An aspartate in a target loop, met by several binder residues at once, is the most distinctive feature of this site on a Streptococcus cysteine hydrolase family protein. The binder is a 117-residue nanobody.

Target sequence: MTRALLVVDIQQALIDLEPTNKDTYLAKVDKAIAHFRERGEEVIFVQHTEDDRELLALNSKGWQLYAGLDVRKDDKIIRKYFNSAFRKTNLESYLKEKAIDHLVVCGMQVEYCINATLTVGFEKEINLTVLSDAVTTYDRDNMTGQAIMGFYNQTIWPNFAKVIPTDRLN

Starting nanobody: QVQLQESGGGLVQPGGSLRLSCAASGSTIINKWVGWYRQAPGKQREPVAISVNVNLTWYAEPVKGRFTISRDNAQNKVYLQMNSLKPEDTAVYYCWLKPGPFSPGSWGQGTQVTVSS

Folding the sequences together gives this model.
């Protein structure tokens, strides 16, 4: 049984927009990455990519993985074009090649790419863990980012995954 | 189908100010990302200012402290106050609306801003 850390869409433009709990969130992501590296476990980065002229257009400054992330030369980077990290990407084939059957997930945004990726991963019978304090999103006009995170962590994701704070990683 | 109509562009001397307006129709701007991009001659279109909600804004580094984005959700309008204008701010400015961070944006036709002495 082999697991990997999946780090979803932590990209410069999205961090520049100051997601909820930004500094604490990034510290928890850093801790998760360090934990996986210390154990010799795979760290996979997912990079949302959009058409020219969009915020996350390929090769734009905003598209780059956040400069503060511990990204290594040999890390697998999955380029995605839809909310789910699985849709029309080589993520599933890569996991099978590496015999990875457990994904530990962190990143953003809770109600978009994280939720889509967890839902698809569940349907593919992949064992899932979500780091409840290493996910984030933004406030909306009528709902806080904190409320969104609470709803998914407490109500939705326990149906699909083990939901734990980063400090409880084994 | 969203339609975005920009206004307020023009010719201005360095150090001057302009206020751009964008009226949205066919969709509310509530809970949507709205903003301004610009395209200078021979360059790619780049983001200038983004309003995620009434309280959360982002600015490109060259315009921080000089430009202010605001939104009026009730009137379905987006504004860009541009102060201390420089020749390098010369560009066509496009109003932009994005239903969510990972959906394609909609664009206005653009309004020309020219800063020259």

Numbering runs sequentially along each chain, not by an antibody scheme. All structures here are predictions, and every outcome is computed from them rather than measured.

That aspartate is the target's D141, initially contacted by binder N31, N53, V54, R71 and N73. Nearby, target L17 and Y138 offer a hydrophobic surface to CDR1 and CDR2. CDR3 reaches a pocket lined by target L14, H48, L56, Q109 and Y112, beside acidic E50 and E54. Each trial is compared with the baseline, the best design so far.

## Trial 1: G105S

The CDR3 swap G105S ranks better. Glycine hydrogen-bonds to target E54 through its backbone alone. Serine keeps that bond and adds one from its hydroxyl, a good partner for a carboxylate and the likely source of the gain. S105 joins the baseline.

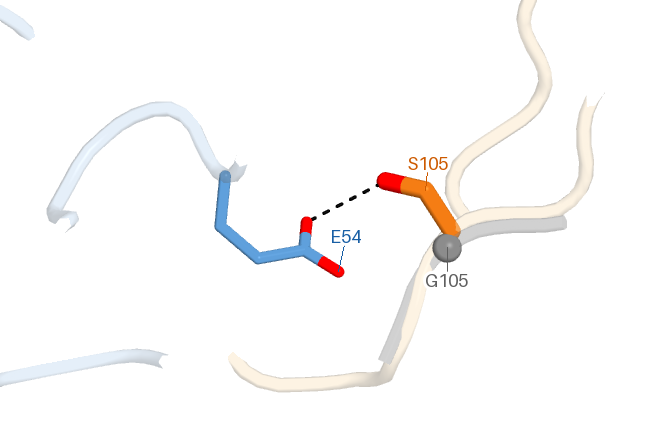
G105S beside target E54, with the old side chain in gray, the new one in orange and target residues in blue. The close-ups each come from a single predicted structure, whose polar contacts are dashed; the text follows the consensus of the predictions, so the two can differ.

## Trial 2: W96Y

W96Y, in CDR3, is predicted to destabilize the complex. Tryptophan rests against target L55, whereas tyrosine makes no consistent target contact. The smaller ring probably cannot cover the leucine, and contacts gained elsewhere, with target D141 and Y138, do not compensate. W96 stays.

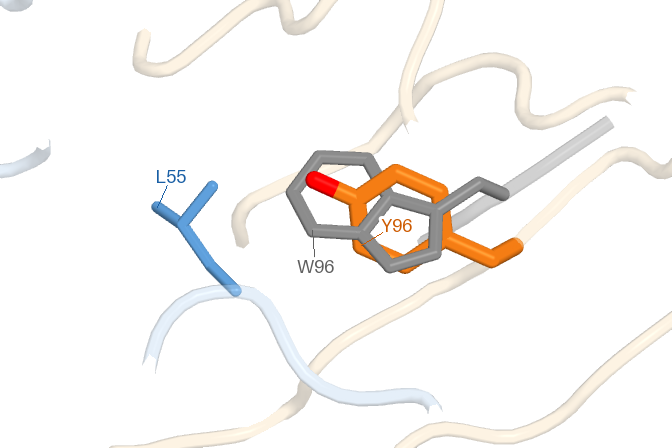
W96Y and target L55.

## Trial 3: I50Y

With I50Y in CDR2, the design comes out behind in the prediction. Isoleucine touches both target L17 and L55. Tyrosine keeps only L55, and binder W58 loses its contact with target D16. A compact, branched side chain seems to fit between these leucines better than a long, flat one, so I50 remains.

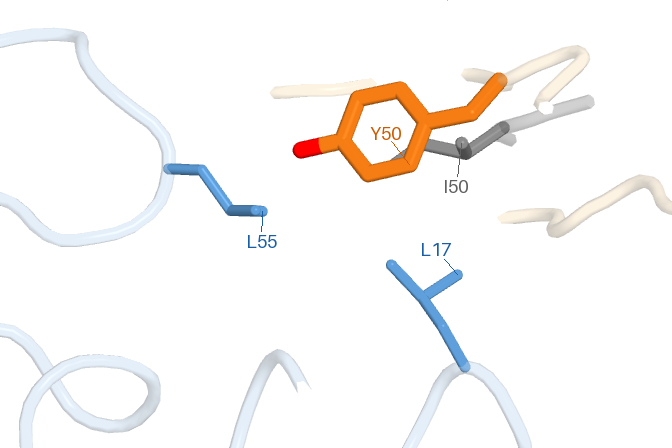
I50Y with target L17 and L55.

## Trial 4: N31Y, L56I, P101T, P104L

Combining N31Y in CDR1, L56I in CDR2, and P101T and P104L in CDR3 gives a poorer predicted binder. Binder N31 lies against target R140 and hydrogen-bonds to D141 and N142; tyrosine merely leans on N142. Binder I56 gives up target E18 for a faint contact with L17. T101 trades proline's packing against target Q109 and Y112 for a hydrogen bond to Q109, while L104 only grazes target D51 and E54, much as proline grazed E54.

The lost hydrogen bonds at position 31 are a plausible cause, but the swaps cannot be separated here. None is kept.

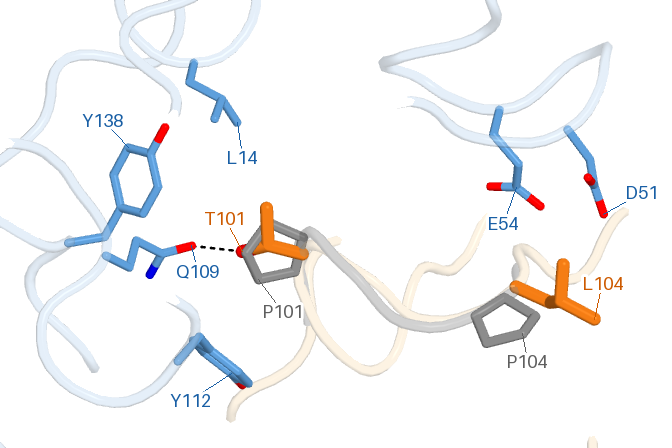
P101T and P104L among target L14, D51, E54, Q109, Y112 and Y138.

## Trial 5: W33F, T57Q, P99E, P101W

W33F in CDR1, T57Q in CDR2, and P99E and P101W in CDR3 are together expected to enhance affinity. Where P101 touches only target Q109 and Y112, tryptophan also reaches L14, H48, L55 and L56. It hydrogen-bonds to Q109 and, through its backbone, to H48. Binder F102 meanwhile loses contact with target H48 and C113.

Binder F33 retains target L17 and Y138 but releases L55. Position 57 has no lasting target contact either way, and E99 drops proline's faint touch on target Y112. Filling the pocket with a large ring is the most plausible explanation, though W101 is not tested alone. All four swaps enter the baseline.

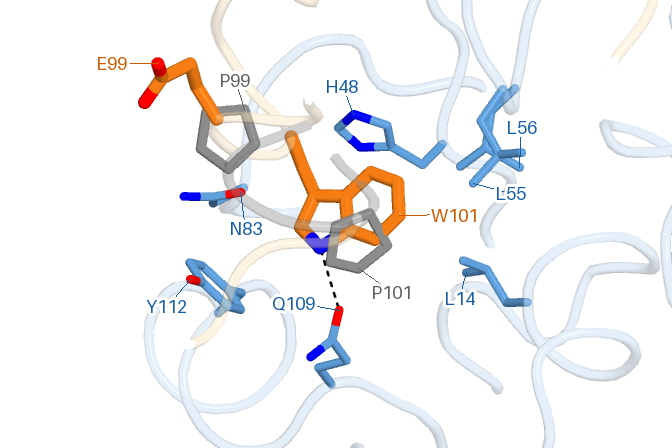
P101W and P99E, with the old binder laid onto the new pose, near target L14, H48, L55, L56, N83, Q109 and Y112.

## Trial 6: F33W, E99P, W101P, S105G

The reversions F33W, E99P, W101P and S105G rank far worse as a set. P101 shrinks back to target Q109 and Y112, and G105 lacks the side-chain bond to target E54. Binder W33 regains target L55, P99 makes a backbone hydrogen bond to Y112, and F102 returns to H48 and C113, but these are not enough. The result is consistent with W101 and S105 both mattering, without showing their shares. The baseline holds.

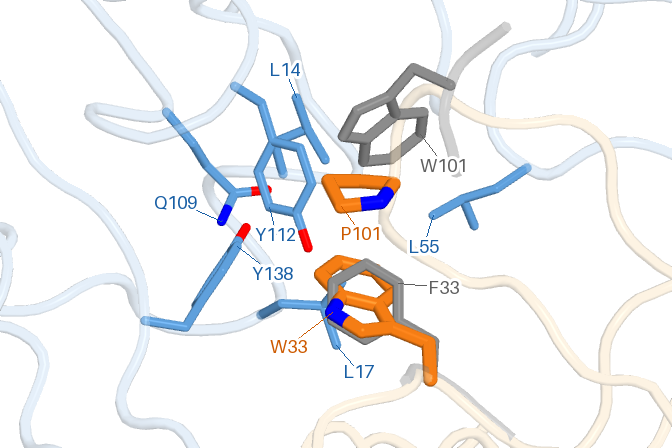
W101P and F33W, with the old binder laid onto the new pose, near target L14, L17, L55, Q109, Y112 and Y138.

## Trial 7: S105G

On its own, S105G is expected to reduce affinity. The backbone bond to target E54 survives and the hydroxyl's bond disappears. This mirrors trial 1 with a remodelled CDR3, strengthening the case for serine, which stays.

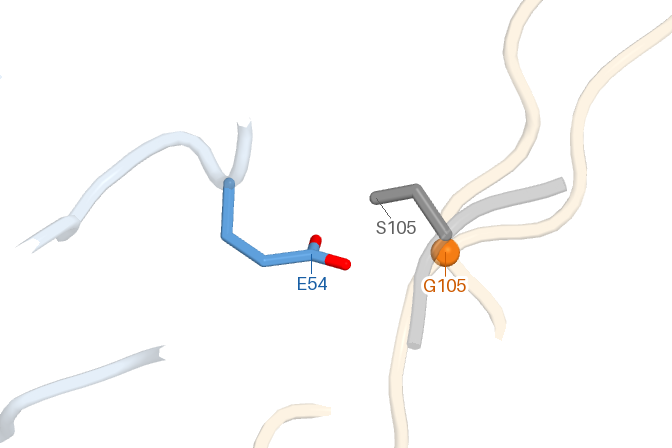
S105G next to target E54.

## Trial 8: S105V

S105V makes a far poorer predicted binder. Valine sits against target E54 but forms neither of serine's hydrogen bonds, and binder W101 loses its backbone bond to target H48, although new bonds appear at binder N31 and Y37. The series suggests that bonding to E54 governs this position: serine uses both side chain and backbone, glycine only backbone, and valine neither. Serine is retained.

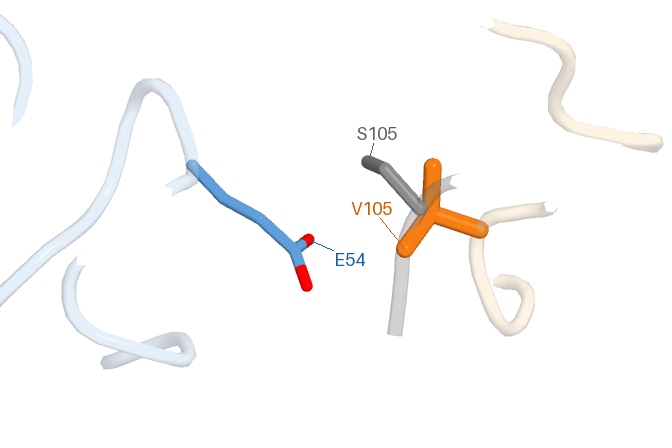
S105V next to target E54.

## Trial 9: K32N

K32N, in CDR1, comes out ahead in the prediction. Neither residue has a stable target contact, so direct interactions do not explain this. Binder I30 newly meets target D141 and N142, while N31 loses a backbone bond to target R140 and framework R45 stops packing against target R53. A shift in the CDR1 loop may be responsible. N32 is carried forward.

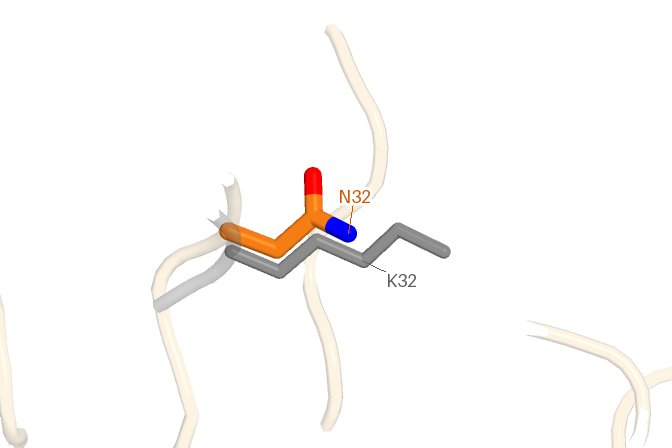
K32N, with no target residue close enough to be drawn.

## Trial 10: V52M

The CDR2 swap V52M is predicted to destabilize the complex substantially. Valine touches both target L17 and Y138; methionine keeps only L17. A salt bridge gained between binder R71 and target D141 does not rescue it. Hydrophobicity alone appears insufficient in a spot that suits a short, branched shape. V52 stays.

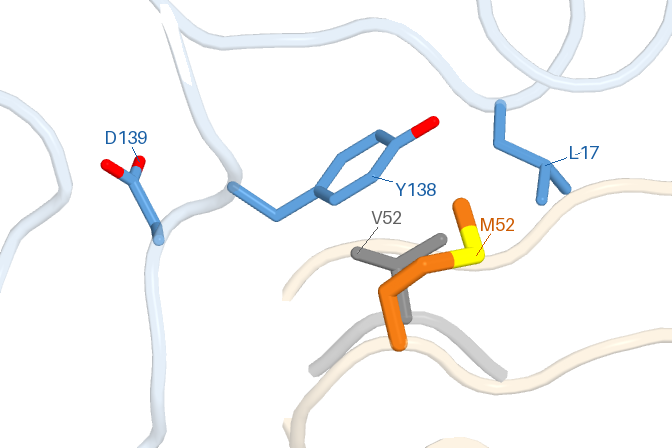
V52M with target L17, Y138 and D139.

## Trial 11: F33Y

F33Y ranks far worse. Tyrosine still meets target Y138 and gains a hydrogen bond to Q109, but loses phenylalanine's contact with L17. Binder F102 also moves from target F82 to Y112. Satisfying the added hydroxyl may pull the ring off L17, which both phenylalanine and tryptophan reach. The baseline keeps F33.

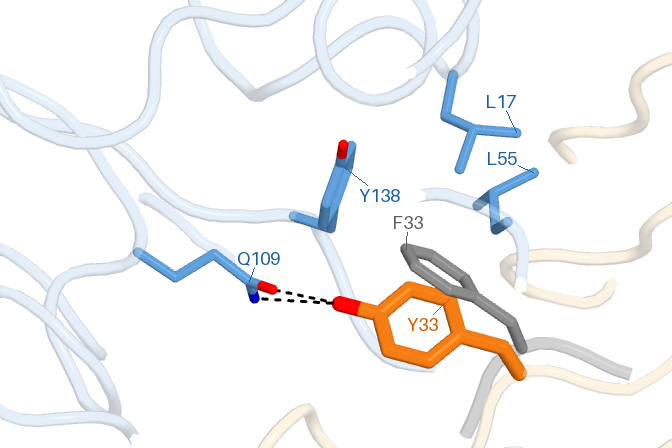
F33Y among target L17, L55, Q109 and Y138.

## Trial 12: L56I

Binder L56I, now alone, leaves the ranking about the same. Both isomers lie against target E18, so the branching seems unimportant here. This hints that the other swaps account for trial 4, although that baseline differed. Leucine stays.

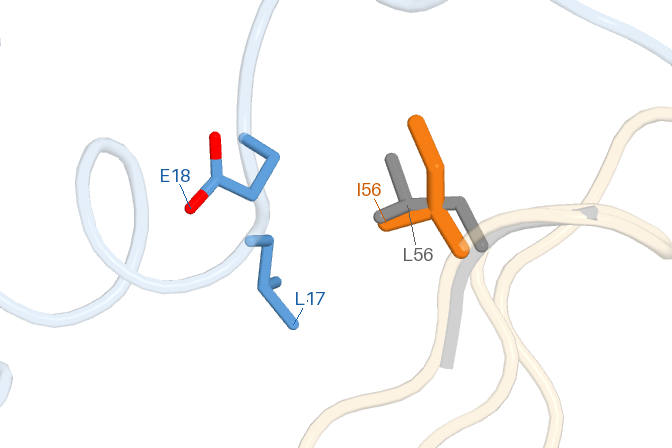
Binder L56I near target L17 and E18.

## Trial 13: N31D

N31D makes little difference to predicted binding. Aspartate preserves the packing against target R140 and the hydrogen bond to N142, and adds a salt bridge to R140. Binder R71 also pairs with target D141. The cost of stripping water from these charges may cancel their attraction. N31 remains.

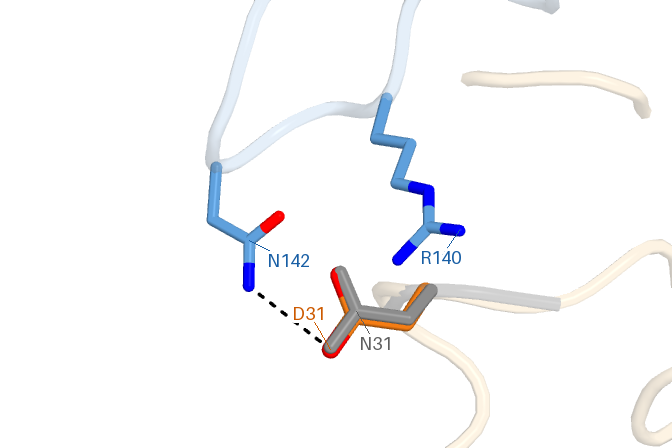
N31D with target R140 and N142.

## Trial 14: V52D

V52D falls far behind in the prediction. The model gives no reliable placement for this binder, so new contacts cannot be read. Putting a charge where valine meets target L17 and Y138 is probably costly. With methionine also faring badly, the position seems to need both nonpolar character and compact shape. Valine is kept.

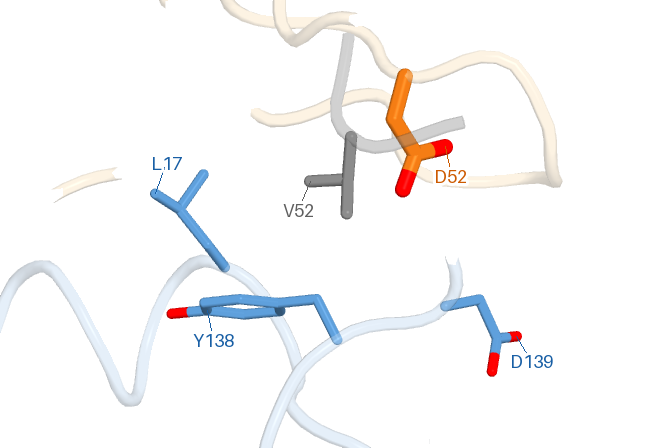
V52D, in an uncertain pose, with target L17, Y138 and D139.

## Trial 15: N53Q, V54Y, G100I, F102Q

N53Q and V54Y in CDR2, with G100I and F102Q in CDR3, are expected to reduce affinity sharply. Binder Q53 lies against target D139 and R140 but lacks asparagine's hydrogen bond to the D139 backbone. Y54 keeps the backbone bond to target D141 without valine's packing there, and I100 loses glycine's slight touch on target Y112. Q102 still meets target F82 and adds packing and a hydrogen bond at N83.

Elsewhere, binder N31 gains hydrogen bonds, while I30 loses target N142 and W96 loses L55. No single swap can be blamed, and none is adopted.

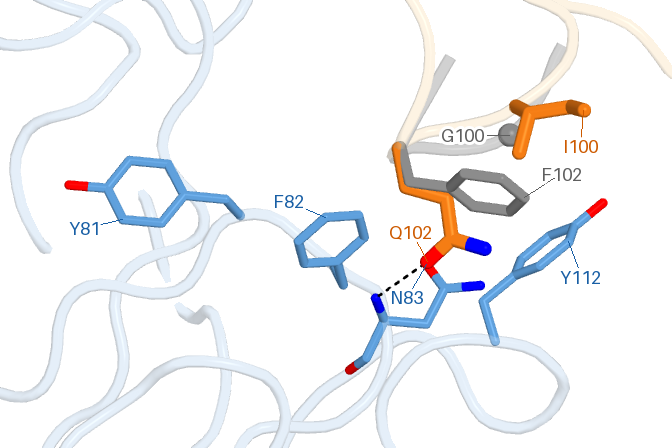
F102Q and G100I near target Y81, F82, N83 and Y112.

## What the target wants

The best design is that of trial 9, carrying K32N, W33F, T57Q, P99E, P101W and G105S. It ranks far better than the start, and its interface is predicted with confidence.

Final nanobody: QVQLQESGGGLVQPGGSLRLSCAASGSTIINNFVGWYRQAPGKQREPVAISVNVNLQWYAEPVKGRFTISRDNAQNKVYLQMNSLKPEDTAVYYCWLKEGWFSPSSWGQGTQVTVSS

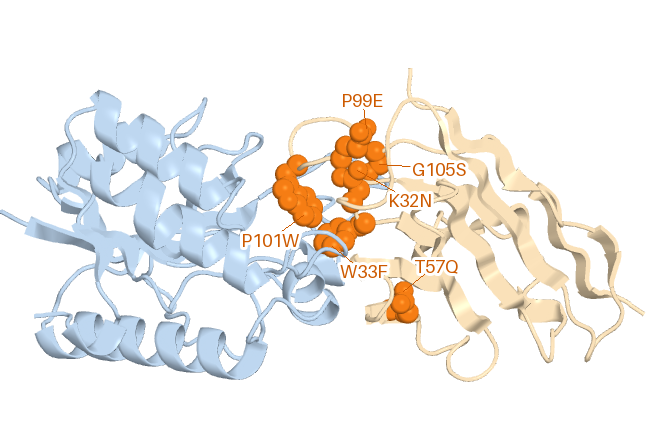
The whole final complex, with the target in pale blue, the binder in pale orange and side chains that differ from the start as orange spheres.

The predictions favor close-fitting nonpolar residues over target L17, L55 and Y138: binder F33 and V52 against L17 and Y138, I50 against L17, and W96 against L55. They also favor a CDR3 with tryptophan at 101 filling the pocket around target H48, Q109 and Y112, though that evidence comes from grouped swaps.

At target E54, the preference is for a small hydrogen-bond donor, binder S105, alongside K98, whose salt bridges to E50 and E54 are untested. Along target D139 to N142, the best design keeps hydrogen bonds from binder N31, N53, V54 and N73. Asparagine is favored over lysine at binder 32, apparently indirectly, while aspartate at 31 and isoleucine at 56 are tolerated.

The predictions argue against tyrosine at binder 33, 50 or 96, a long or charged side chain at 52, and glycine or valine at 105. They do not favor a new hydrogen bond bought at the expense of the fit against L17 and Y138.